The starting design is an antibody Fv modelled against a bacterial RelE/ParE family toxin from a type II toxin-antitoxin system.

Target: MRYDVILRAKARDEAVEAARYIAEHASLEAALRWYEGFEDTVGALSTMPARFSLARENGAVAGCELRQVIFKSHRVIFTICARQVHILHIRHVARAVLEGGDLEL

Starting design: VH: QVQLVESGGGSVQPGRSLRLSCEASGFDLSRGLVHWVRQPPGKGLEWVSSIYQSLEATAYADSVKGRFTISRDNARNSLYLQMNSLRLEDTAFYYCAKTTFRDPSEDTLKVYWGQGTLVTVSS VL: QSVLTQPPSASGTPGQRVTISCSGSSSNVDWDGYYWYQQLPGTAPKLLIYRGSIRPSGVPDRFSGSRSGTSASLAISGLRSEDEADYYCAADINGKTFIMVFGTGTKVTVL

Predicted structure:
Amino acid sequence: MRYDVILRAKARDEAVEAARYIAEHASLEAALRWYEGFEDTVGALSTMPARFSLARENGAVAGCELRQVIFKSHRVIFTICARQVHILHIRHVARAVLEGGDLEL
Amino acid sequence: QVQLVESGGGSVQPGRSLRLSCEASGFDLSRGLVHWVRQPPGKGLEWVSSIYQSLEATAYADSVKGRFTISRDNARNSLYLQMNSLRLEDTAFYYCAKTTFRDPSEDTLKVYWGQGTLVTVSS
Amino acid sequence: QSVLTQPPSASGTPGQRVTISCSGSSSNVDWDGYYWYQQLPGTAPKLLIYRGSIRPSGVPDRFSGSRSGTSASLAISGLRSEDEADYYCAADINGKTFIMVFGTGTKVTVL
């Protein structure tokens, strides 16, 4: 069974910012390698997305099951709705857990 | 079978326009870093433009900035170079090239090249 | 604007070692992002070395790269007639842009 993977605008902006940070503080090659790996991680969610653990934010919004997959030092936070996987946030693992009001559903 | 094929080259007068195409098979051009690189006959390689589509990032050499525009067509898995206000010094073979990483654990970089298309600008 | 300078030519006899230098004069070039390309007559370039010293799979181990400061070097050991080609170094500009620069090129002749 395959899911349509939707990279929401906020998540996309967060991924681009992560890549730009890596380019500024390491190298362009490191940033491109990171972003290609990020794209692969997101693409893999088209199959069996429920195999990944619940995010710590799970339960912050009623009726919304939040899962995460770890890529390098970042959490890819997503939800599954029908045949779609919605990528909601990309957060560095050292950052605080998102609260319900901070989630862009 | 990974392949890049350029097309759209030809002979034109100065001041005219051409659009070059780079069509890929075996991989997705919207991912990874794609380049246009040119080589005047008998001379060295010169970088022209790069795009990483999914990062919405583009860059151009100073010699072509404002005249050349890189764009893509996702339906055709194709990349374009729109060349306006062509000059004699734009005469060259134009290559499409793609840089990707395969696996961070292998730390392997690959660069794929097309065979080039000739643009001749002459009066 | 950054310039990567290479000798215009180099030569050797079969079996010899040939070394090609690549020198930058600008501090805004990413010296960790050095690449080497081989261009056989009438063909597209082929990547030989990236990150100054790493060989992609399929490139013979007689090609090796090194770097020191603002300089990089390609060495071809056990020179063969099929190594007669043009060789270009290339580098990223400071790693923070998608801008790159090619070296001036070196024609290698096998005597």
């Amino acid at each position: 069974m395959r899911y349509d993977v939707i990279l929401r605008a906020k998540a996309r902006d967060e991924a681009v910012e992560a890549a730009r940070y890596i380019a500024e503080h390491a190298s362009l090659e490191a940033a491109l390698r990171w972003y290609e790996g990020f794209e692969d991680t997101v693409g893999a969610l088209s199959t069996m997305p429920a195999r990944f653990s619940l995010a710590r934010e799970n339960g912050a919004v009623a009726g919304c099951e939040l899962r995460q997959v770890i890529f390098k030092s970042h959490r890819v936070i997503f939800t599954i709705c029908a045949r779609q996987v919605h990528i909601l946030h990309i957060r560095h693992v050292a950052r605080a857990v998102l609260e319900g009001g901070d989630l862009e559903l | 079978q990974v392949q890049l094929v350029e097309s759209g080259g030809g002979s034109v007068q100065p001041g005219r326009s051409l659009r070059l195409s780079c069509e890929a098979s075996g991989f997705d051009l919207s991912r990874g870093l794609v380049h246009w690189v040119r080589q005047p006959p008998g001379k060295g390689l010169e970088w022209v433009s790069s795009i990483y589509q999914s990062l919405e990032a583009t860059a151009y050499a100073d010699s072509v900035k404002g005249r050349f525009t890189i764009s893509r067509d996702n339906a055709r898995n194709s990349l374009y170079l729109q060349m306006n206000s062509l000059r004699l010094e734009d005469t060259a073979f134009y290559y499409c090239a793609k840089t990707t990483f395969r696996d961070p654990s292998e730390d392997t970089l690959k660069v794929y090249w097309g065979q080039g298309t000739l643009v001749t600008v002459s009066s | 604007q950054s310039v990567l300078t290479q000798p215009p030519s180099a030569s050797g006899t079969p079996g010899q070692r040939v070394t090609i230098s690549c020198s930058g004069s600008s501090s805004n070039v990413d010296w960790d992002g050095y690449y080497w390309y081989q261009q056989l007559p009438g063909t597209a370039p082929k990547l030989l070395i990236y990150r100054g010293s790493i060989r992609p799979s399929g490139v013979p181990d007689r090609f090796s790269g090194s770097r020191s400061g603002t300089s990089a070097s390609l060495a071809i050991s056990g020179l063969r007639s099929e190594d007669e080609a043009d060789y270009y170094c290339a580098a990223d500009i400071n790693g923070k842009t998608f801008i790159m620069v090619f070296g001036t090129g070196t024609k290698v002749t096998v005597l």

H: and L: mark the binder's heavy and light chains, and unprefixed residues are the target's. Numbering is sequential along each chain. All structures here are computed, so every effect on binding is a prediction rather than a measurement.

The Fv sits on a mostly helical surface. H:Phe101 in CDR-H3 lies against Glu29, Leu32, Arg33 and Glu36. H:Leu33, H:Tyr52, H:Leu55 and L:Phe98 cover a hydrophobic patch made of Val16, Leu28, Leu32 and Tyr35. Salt bridges join H:Arg31 to Glu39 and Asp40, H:Glu56 to Arg12, H:Asp107 to Arg33, and L:Arg51 to Glu29.

## Round 1

Looking at H:E56I, H:D107A, L:G33M and L:R51Y, the predicted binding verdict is unfavorable. The variant cannot be placed reliably on the target. Uncharged side chains replace the salt-bridge partners of Arg12, Arg33 and Glu29, a plausible cost on so charged a surface. L:Gly33 has no lasting contact to lose. The starting design remains the current lead.

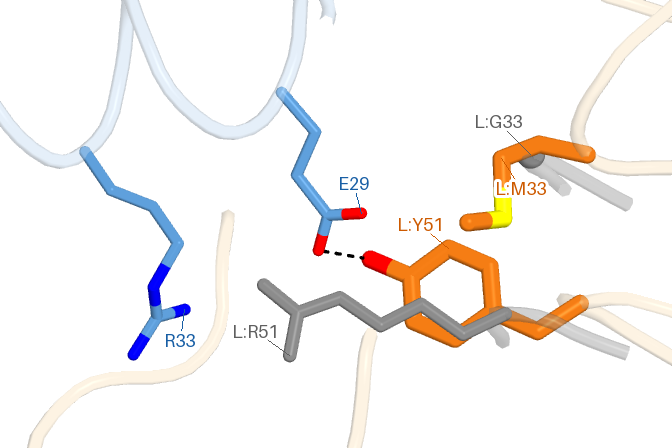
L:R51Y and L:G33M with Glu29 and Arg33, showing old side chains in gray, new ones in orange and target residues in blue. Here and below, any dashes link polar atoms that lie close in one sampled model; the description keeps to bonds found in a majority of the models.

## Round 2

The sequence containing H:Y52N and L:R51D is predicted to bind more loosely, and it is dropped. Its pose is uncertain. H:Tyr52 in CDR-H2 covers Leu32 and Tyr35 and hydrogen-bonds to Glu39, a span asparagine is probably too small for. In CDR-L2, aspartate could suit nearby Arg33, but it would repel Glu29, the partner of L:Arg51.

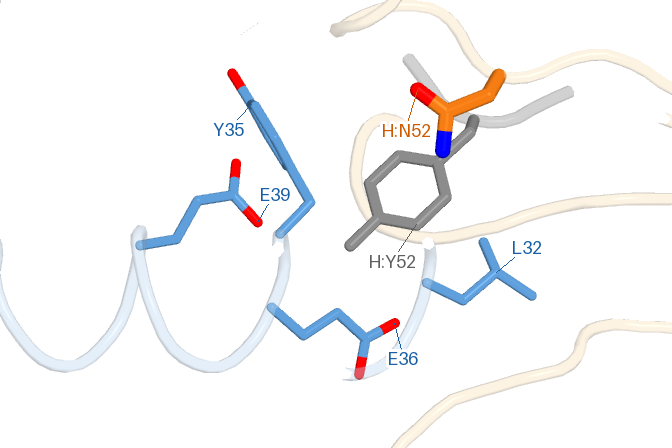
H:Y52N with Leu32, Tyr35, Glu36 and Glu39.

## Round 3

The modelling suggests that H:F101K weakens binding. No dependable pose emerges, and the phenylalanine stays. Its ring rests on Leu32 and the neighboring charged side chains, while its backbone hydrogen-bonds to Glu36. Lysine might seem a match for the glutamates, but it likely fails to replace that broad nonpolar surface.

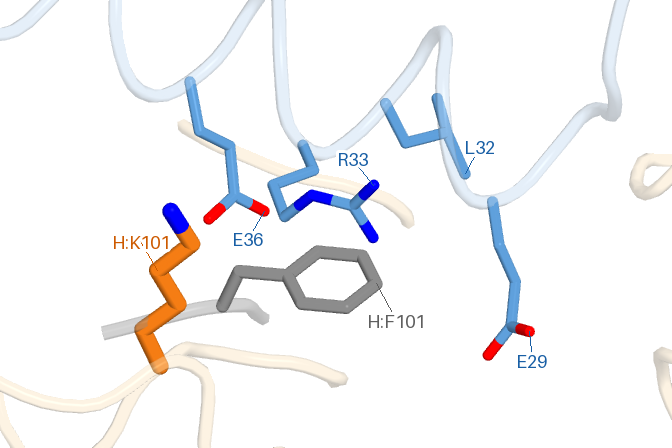
H:F101K laid onto the earlier design's pose, with Glu29, Leu32, Arg33 and Glu36.

## Round 4

Given H:E56D, L:G95S, L:K96Q and L:F98M, the variant is expected to fall short of the current lead, and it is set aside. Its placement is unresolved. Aspartate keeps the charge of H:Glu56 but may not reach Arg12. In CDR-L3, L:Phe98 gives up the ring that covers Leu28 and Leu32, whereas L:Gly95 only grazes Ala23 and L:Lys96 has no stable partner. The separate effects cannot be told apart.

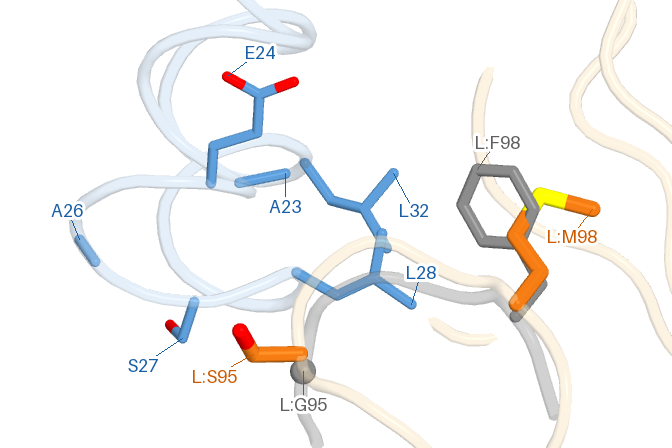
L:G95S and L:F98M with Ala23, Glu24, Leu28 and Leu32.

## Round 5

Here H:G32R, H:T100K, H:F101H and L:F98Y lower predicted binding, so the current lead stands. The variant finds no clear position. H:Gly32 and H:Thr100 just brush Glu36, and long cations could crowd that spot despite their complementary charge. Both phenylalanines against Leu32 also become more polar, which may suit it poorly.

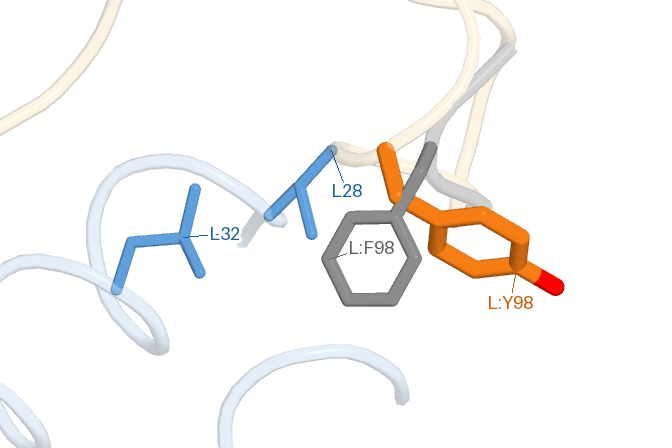
L:F98Y laid onto the earlier design's pose, with Leu28 and Leu32.

## Round 6

Swapped into the current lead, L:G95S leaves predicted binding about the same and is not kept. Where glycine barely reaches Ala23, serine hydrogen-bonds to its backbone. Elsewhere, H:Arg31 gains a bond to the Glu36 backbone and H:Ser54 loses its backbone bond to Tyr35. These changes may roughly cancel.

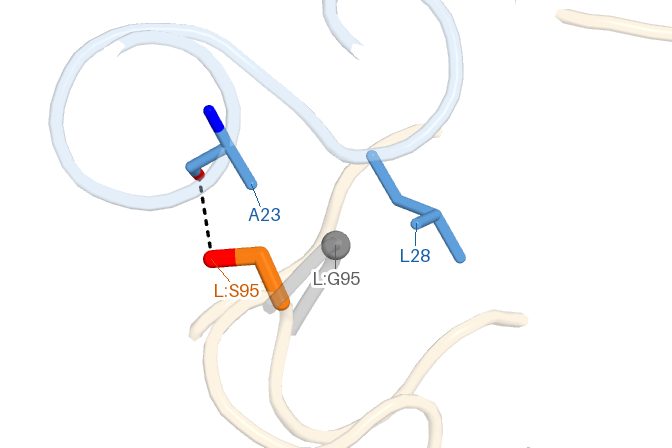
L:G95S with Ala23 and Leu28.

## Round 7

Looking at L:W31R, the computed verdict on binding is favorable, and the variant becomes the current lead. Neither side chain at this CDR-L1 position holds a steady contact with the target, and H:Leu33 loses its packing against Leu32. The contacts do not explain the gain, though arginine may be better suited than tryptophan to an exposed site.

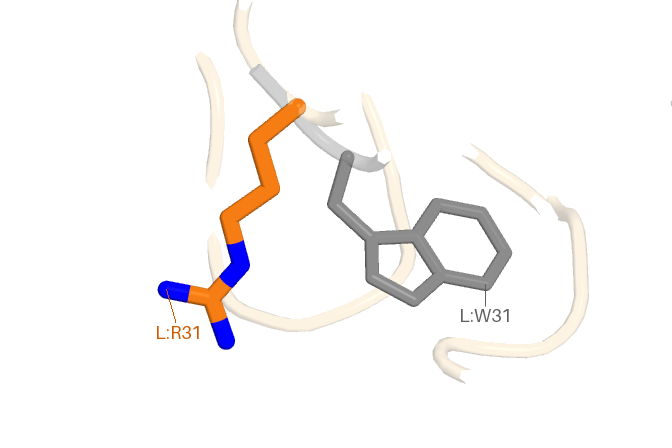
L:W31R, with no target residue close enough to draw.

## Round 8

The sequence containing H:S54R, H:D107N, L:G95T and L:T97I is predicted to bind far more loosely, and it is discarded. It has no trustworthy pose. H:Ser54 sits close in, hydrogen-bonding to Tyr35 and Glu39, so arginine may not fit. Branched threonine could disturb the backbone bond between L:Gly95 and Leu28. In the current lead, H:Asp107 has no persistent contact and L:Thr97 only skims Leu28.

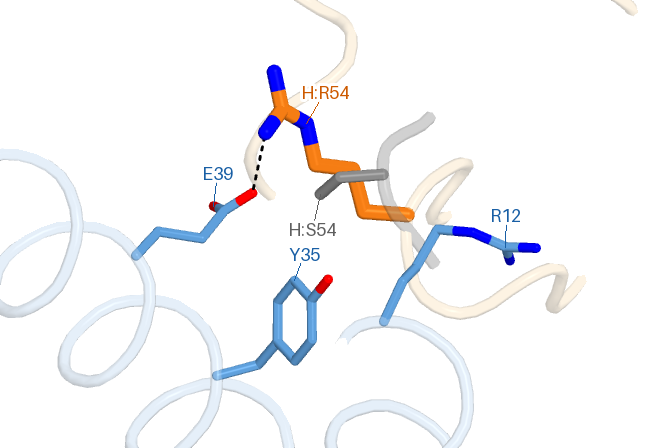
H:S54R with Arg12, Tyr35 and Glu39.

## Round 9

The best guess from the models is that H:R31K weakens binding, so arginine stays. This CDR-H1 residue lies along Glu39 and forms a salt bridge with Asp40. Lysine keeps the charge, yet the pose becomes uncertain. The acidic pair probably favors the reach and spread-out hydrogen bonding of arginine's guanidinium group.

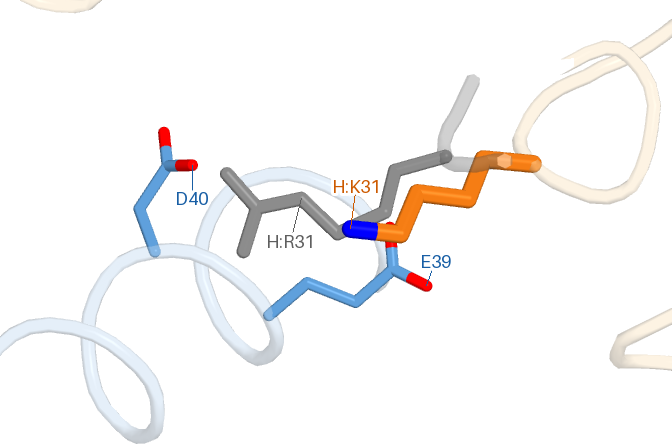
H:R31K with Glu39 and Asp40.

## Round 10

Given H:L33M, H:Y52Q, H:S54E and L:T97V, the variant is expected to bind less well than the current lead, which is retained. No convincing placement is found. Glutamine removes the ring over Leu32 and Tyr35, and glutamate puts a negative charge where H:Ser54 bonds to Glu39. Either could hurt. H:Leu33 and L:Thr97 have only marginal contacts, with Leu32 and Leu28 respectively.

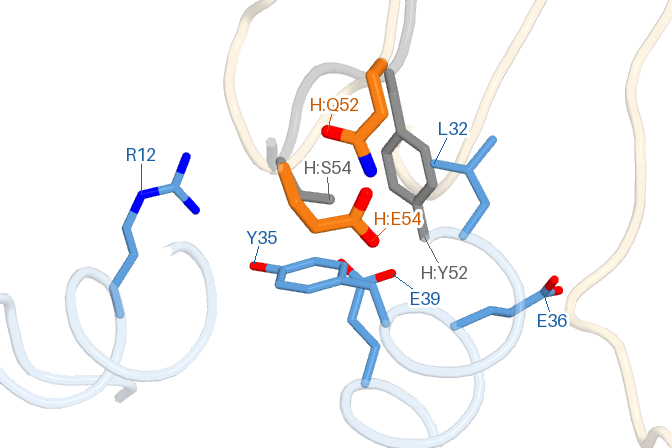
H:S54E and H:Y52Q laid onto the earlier design's pose, with Leu32, Tyr35 and Glu39.

## Round 11

Here L:D32N and L:D92Y raise predicted binding, and both are carried forward. L:Asp32 hardly meets Ser27 and Glu29, whereas asparagine hydrogen-bonds to both and rests against Glu29. A neutral amide can donate bonds where a carboxylate would be repelled. L:Tyr92 reaches Leu28, with which the aspartate has no steady contact, and L:Lys96 settles against Glu24. Either mutation, or both, could account for the gain.

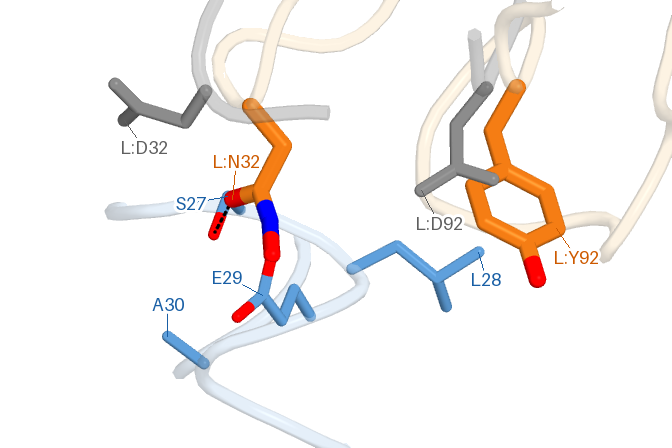
L:D32N and L:D92Y with Ser27, Leu28 and Glu29.

## Round 12

Swapped into the current lead, H:Y52L and H:E56N impair modelled binding and are rejected. Leucine keeps Tyr35 but loses Leu32, and asparagine reduces the Arg12 salt bridge to a glancing contact. The pose shifts, bringing CDR-H1 and CDR-H2 new contacts with Glu39 and Tyr35. These apparently do not compensate, as H:Phe101 loses its packing on Glu36 and H:Arg102 lets go of Arg33 and Glu36.

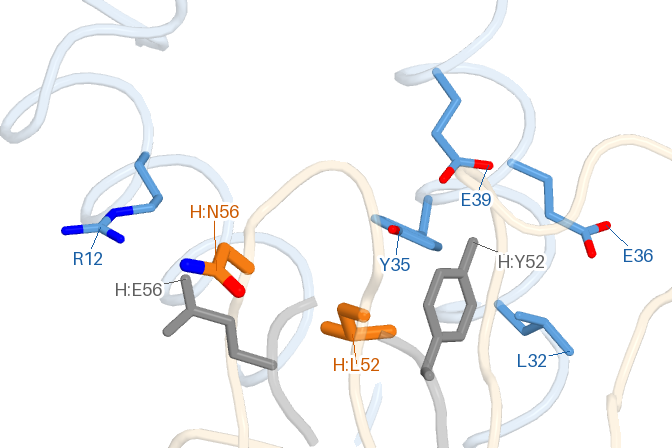
H:Y52L and H:E56N with Arg12, Leu32 and Tyr35.

## Round 13

Looking at H:S54G and L:F98M, the predicted effect on binding is favorable, and the pair joins the current lead. Glycine keeps the backbone bond to Tyr35 but gives up serine's bond to Glu39. Methionine holds Leu28 but not Leu32, and H:Arg102 loses its backbone bond to Glu36. These losses do not explain the improvement, although more flexible residues might let the loops settle better.

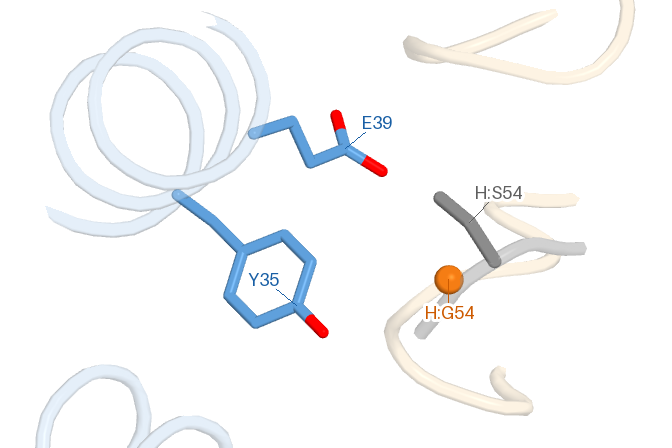
H:S54G with Tyr35 and Glu39.

## Round 14

The sequence containing L:Y34V is expected to bind much more loosely, so tyrosine stays. Neither residue contacts the target consistently. However, L:Asn32 loses its packing against Glu29, which L:Tyr35 picks up, and L:Lys96 loses a salt bridge with Glu24. The large ring may support the light-chain loops in a way valine cannot.

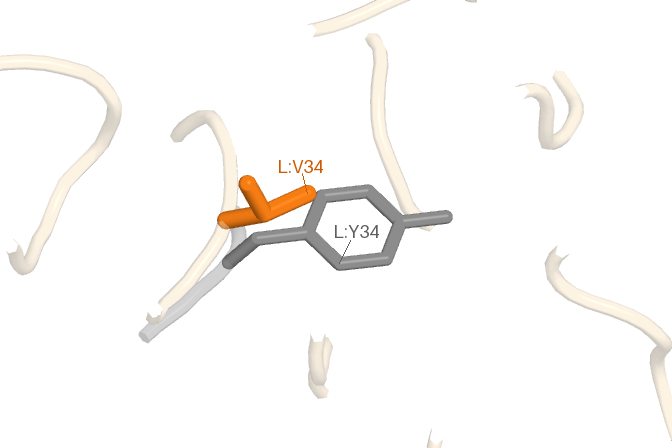
L:Y34V, with no target residue near enough to be shown.

## Round 15

The models suggest that H:R31P, H:F101Y, H:T108S and L:Y50H weaken binding sharply, and none is kept. The pose cannot be pinned down. Proline removes the charge paired with Asp40 and constrains CDR-H1, while tyrosine adds a hydroxyl to the ring nestled against Glu29, Leu32 and Arg33. These are likelier causes than the changes at H:Thr108, which has no regular contact, or framework residue L:Tyr50, which just grazes Glu29.

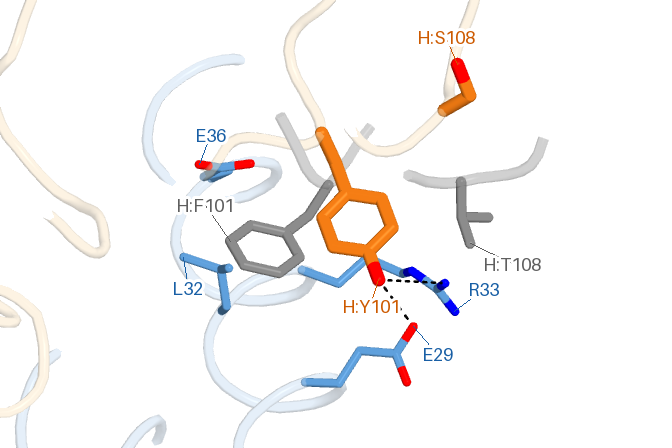
H:F101Y and H:T108S with Glu29, Leu32, Arg33 and Glu36.

## Round 16

Given H:F101L and L:G95S, the variant is expected to fall far short of the current lead, and it is dropped. Leucine loses the ring's packing and the backbone bond to Glu36, only brushing Arg33 and Glu36. Serine again bonds to the Ala23 backbone, while CDR-L1 loses contacts with Ala26, Ser27 and Glu29. Since L:G95S alone is about neutral in an earlier background, H:F101L is the likelier cause. Hydrophobicity alone seems insufficient here.

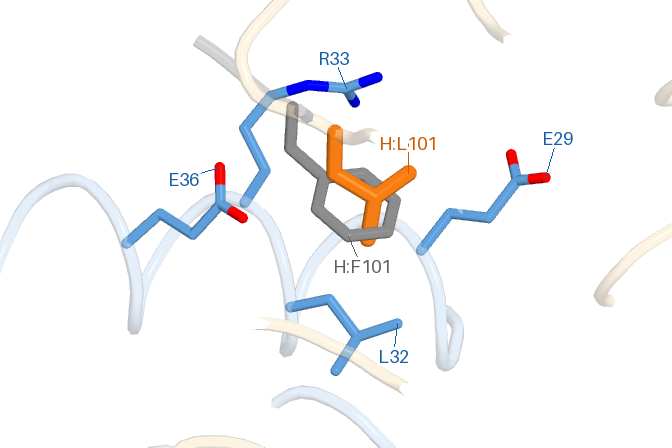
H:F101L with Glu29, Leu32, Arg33 and Glu36.

## Round 17

Here H:Q53D, H:E56R, L:Y92F and L:K96R raise computed binding, and all are carried forward. The charge reversal at H:56 trades the salt bridge with Arg12 for one with Asp13 and adds packing against Val16. H:Asp53 lightly touches Val16 and Tyr35, where glutamine has no steady contact, and H:Leu55 gains Ala23. L:Phe92 keeps Leu28 without a hydroxyl, while L:Arg96 stays against Glu24 but lacks lysine's salt bridge. The new CDR-H2 contacts are a plausible reason, though no mutation is isolated.

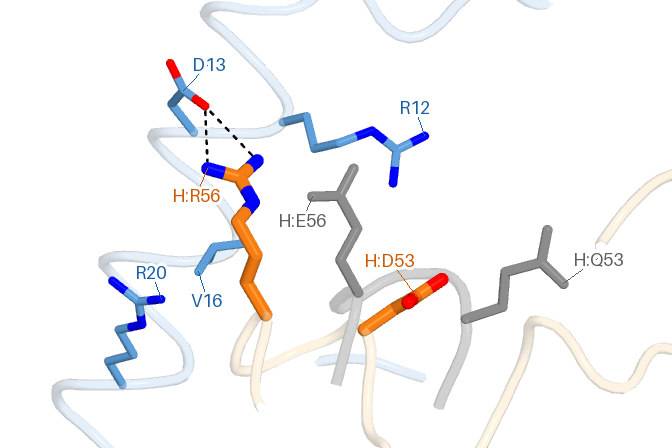
H:E56R and H:Q53D with Arg12, Asp13, Val16 and Arg20.

## What the predictions favor

The best design is the round 17 variant, predicted to bind far better than the start and with a confidently modelled interface. It carries H:Q53D, H:S54G, H:E56R, L:W31R, L:D32N, L:D92F, L:K96R and L:F98M.

Final design: VH: QVQLVESGGGSVQPGRSLRLSCEASGFDLSRGLVHWVRQPPGKGLEWVSSIYDGLRATAYADSVKGRFTISRDNARNSLYLQMNSLRLEDTAFYYCAKTTFRDPSEDTLKVYWGQGTLVTVSS VL: QSVLTQPPSASGTPGQRVTISCSGSSSNVDRNGYYWYQQLPGTAPKLLIYRGSIRPSGVPDRFSGSRSGTSASLAISGLRSEDEADYYCAAFINGRTMIMVFGTGTKVTVL

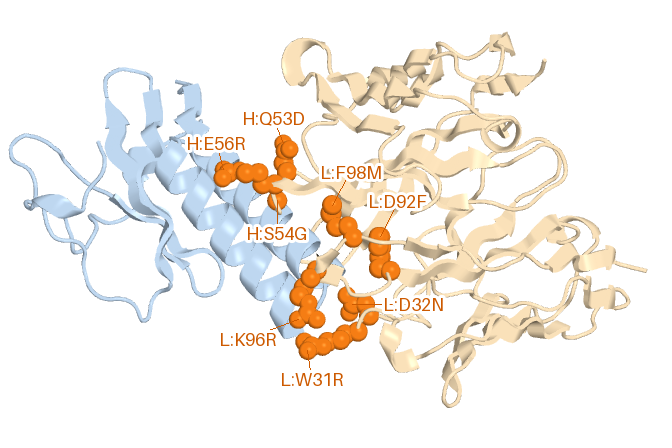
The whole final complex, with the target in pale blue, the binder in pale orange and side chains that differ from the start as orange spheres.

At the center, the predictions favor phenylalanine at H:101 against Glu29, Leu32 and Arg33, with tyrosine at H:52 on Leu32. Every variant replacing either fares worse, although only H:F101K is tested alone. Nonpolar side chains also suit the flanks: L:Phe92 and L:Met98 on Leu28, and H:Leu55 on Ala19, Arg20 and Ala23.

Around this core, the target's acids favor long cations: H:Arg31 for Glu39 and Asp40, L:Arg51 for Glu29, and H:Arg56 for Asp13. The stretch from His25 to Glu29 suits hydrogen-bond donors such as L:Asn32 and L:Arg31, which reaches the backbone of His25 and Ala26 in the final model.

The predictions argue against lysine at H:31 and against trimming L:Tyr34 to valine, even though it makes no steady contact itself. With less certainty, because these changes come in groups, they also disfavor large residues at H:54 and acidic ones at L:32 or L:51 facing Glu29.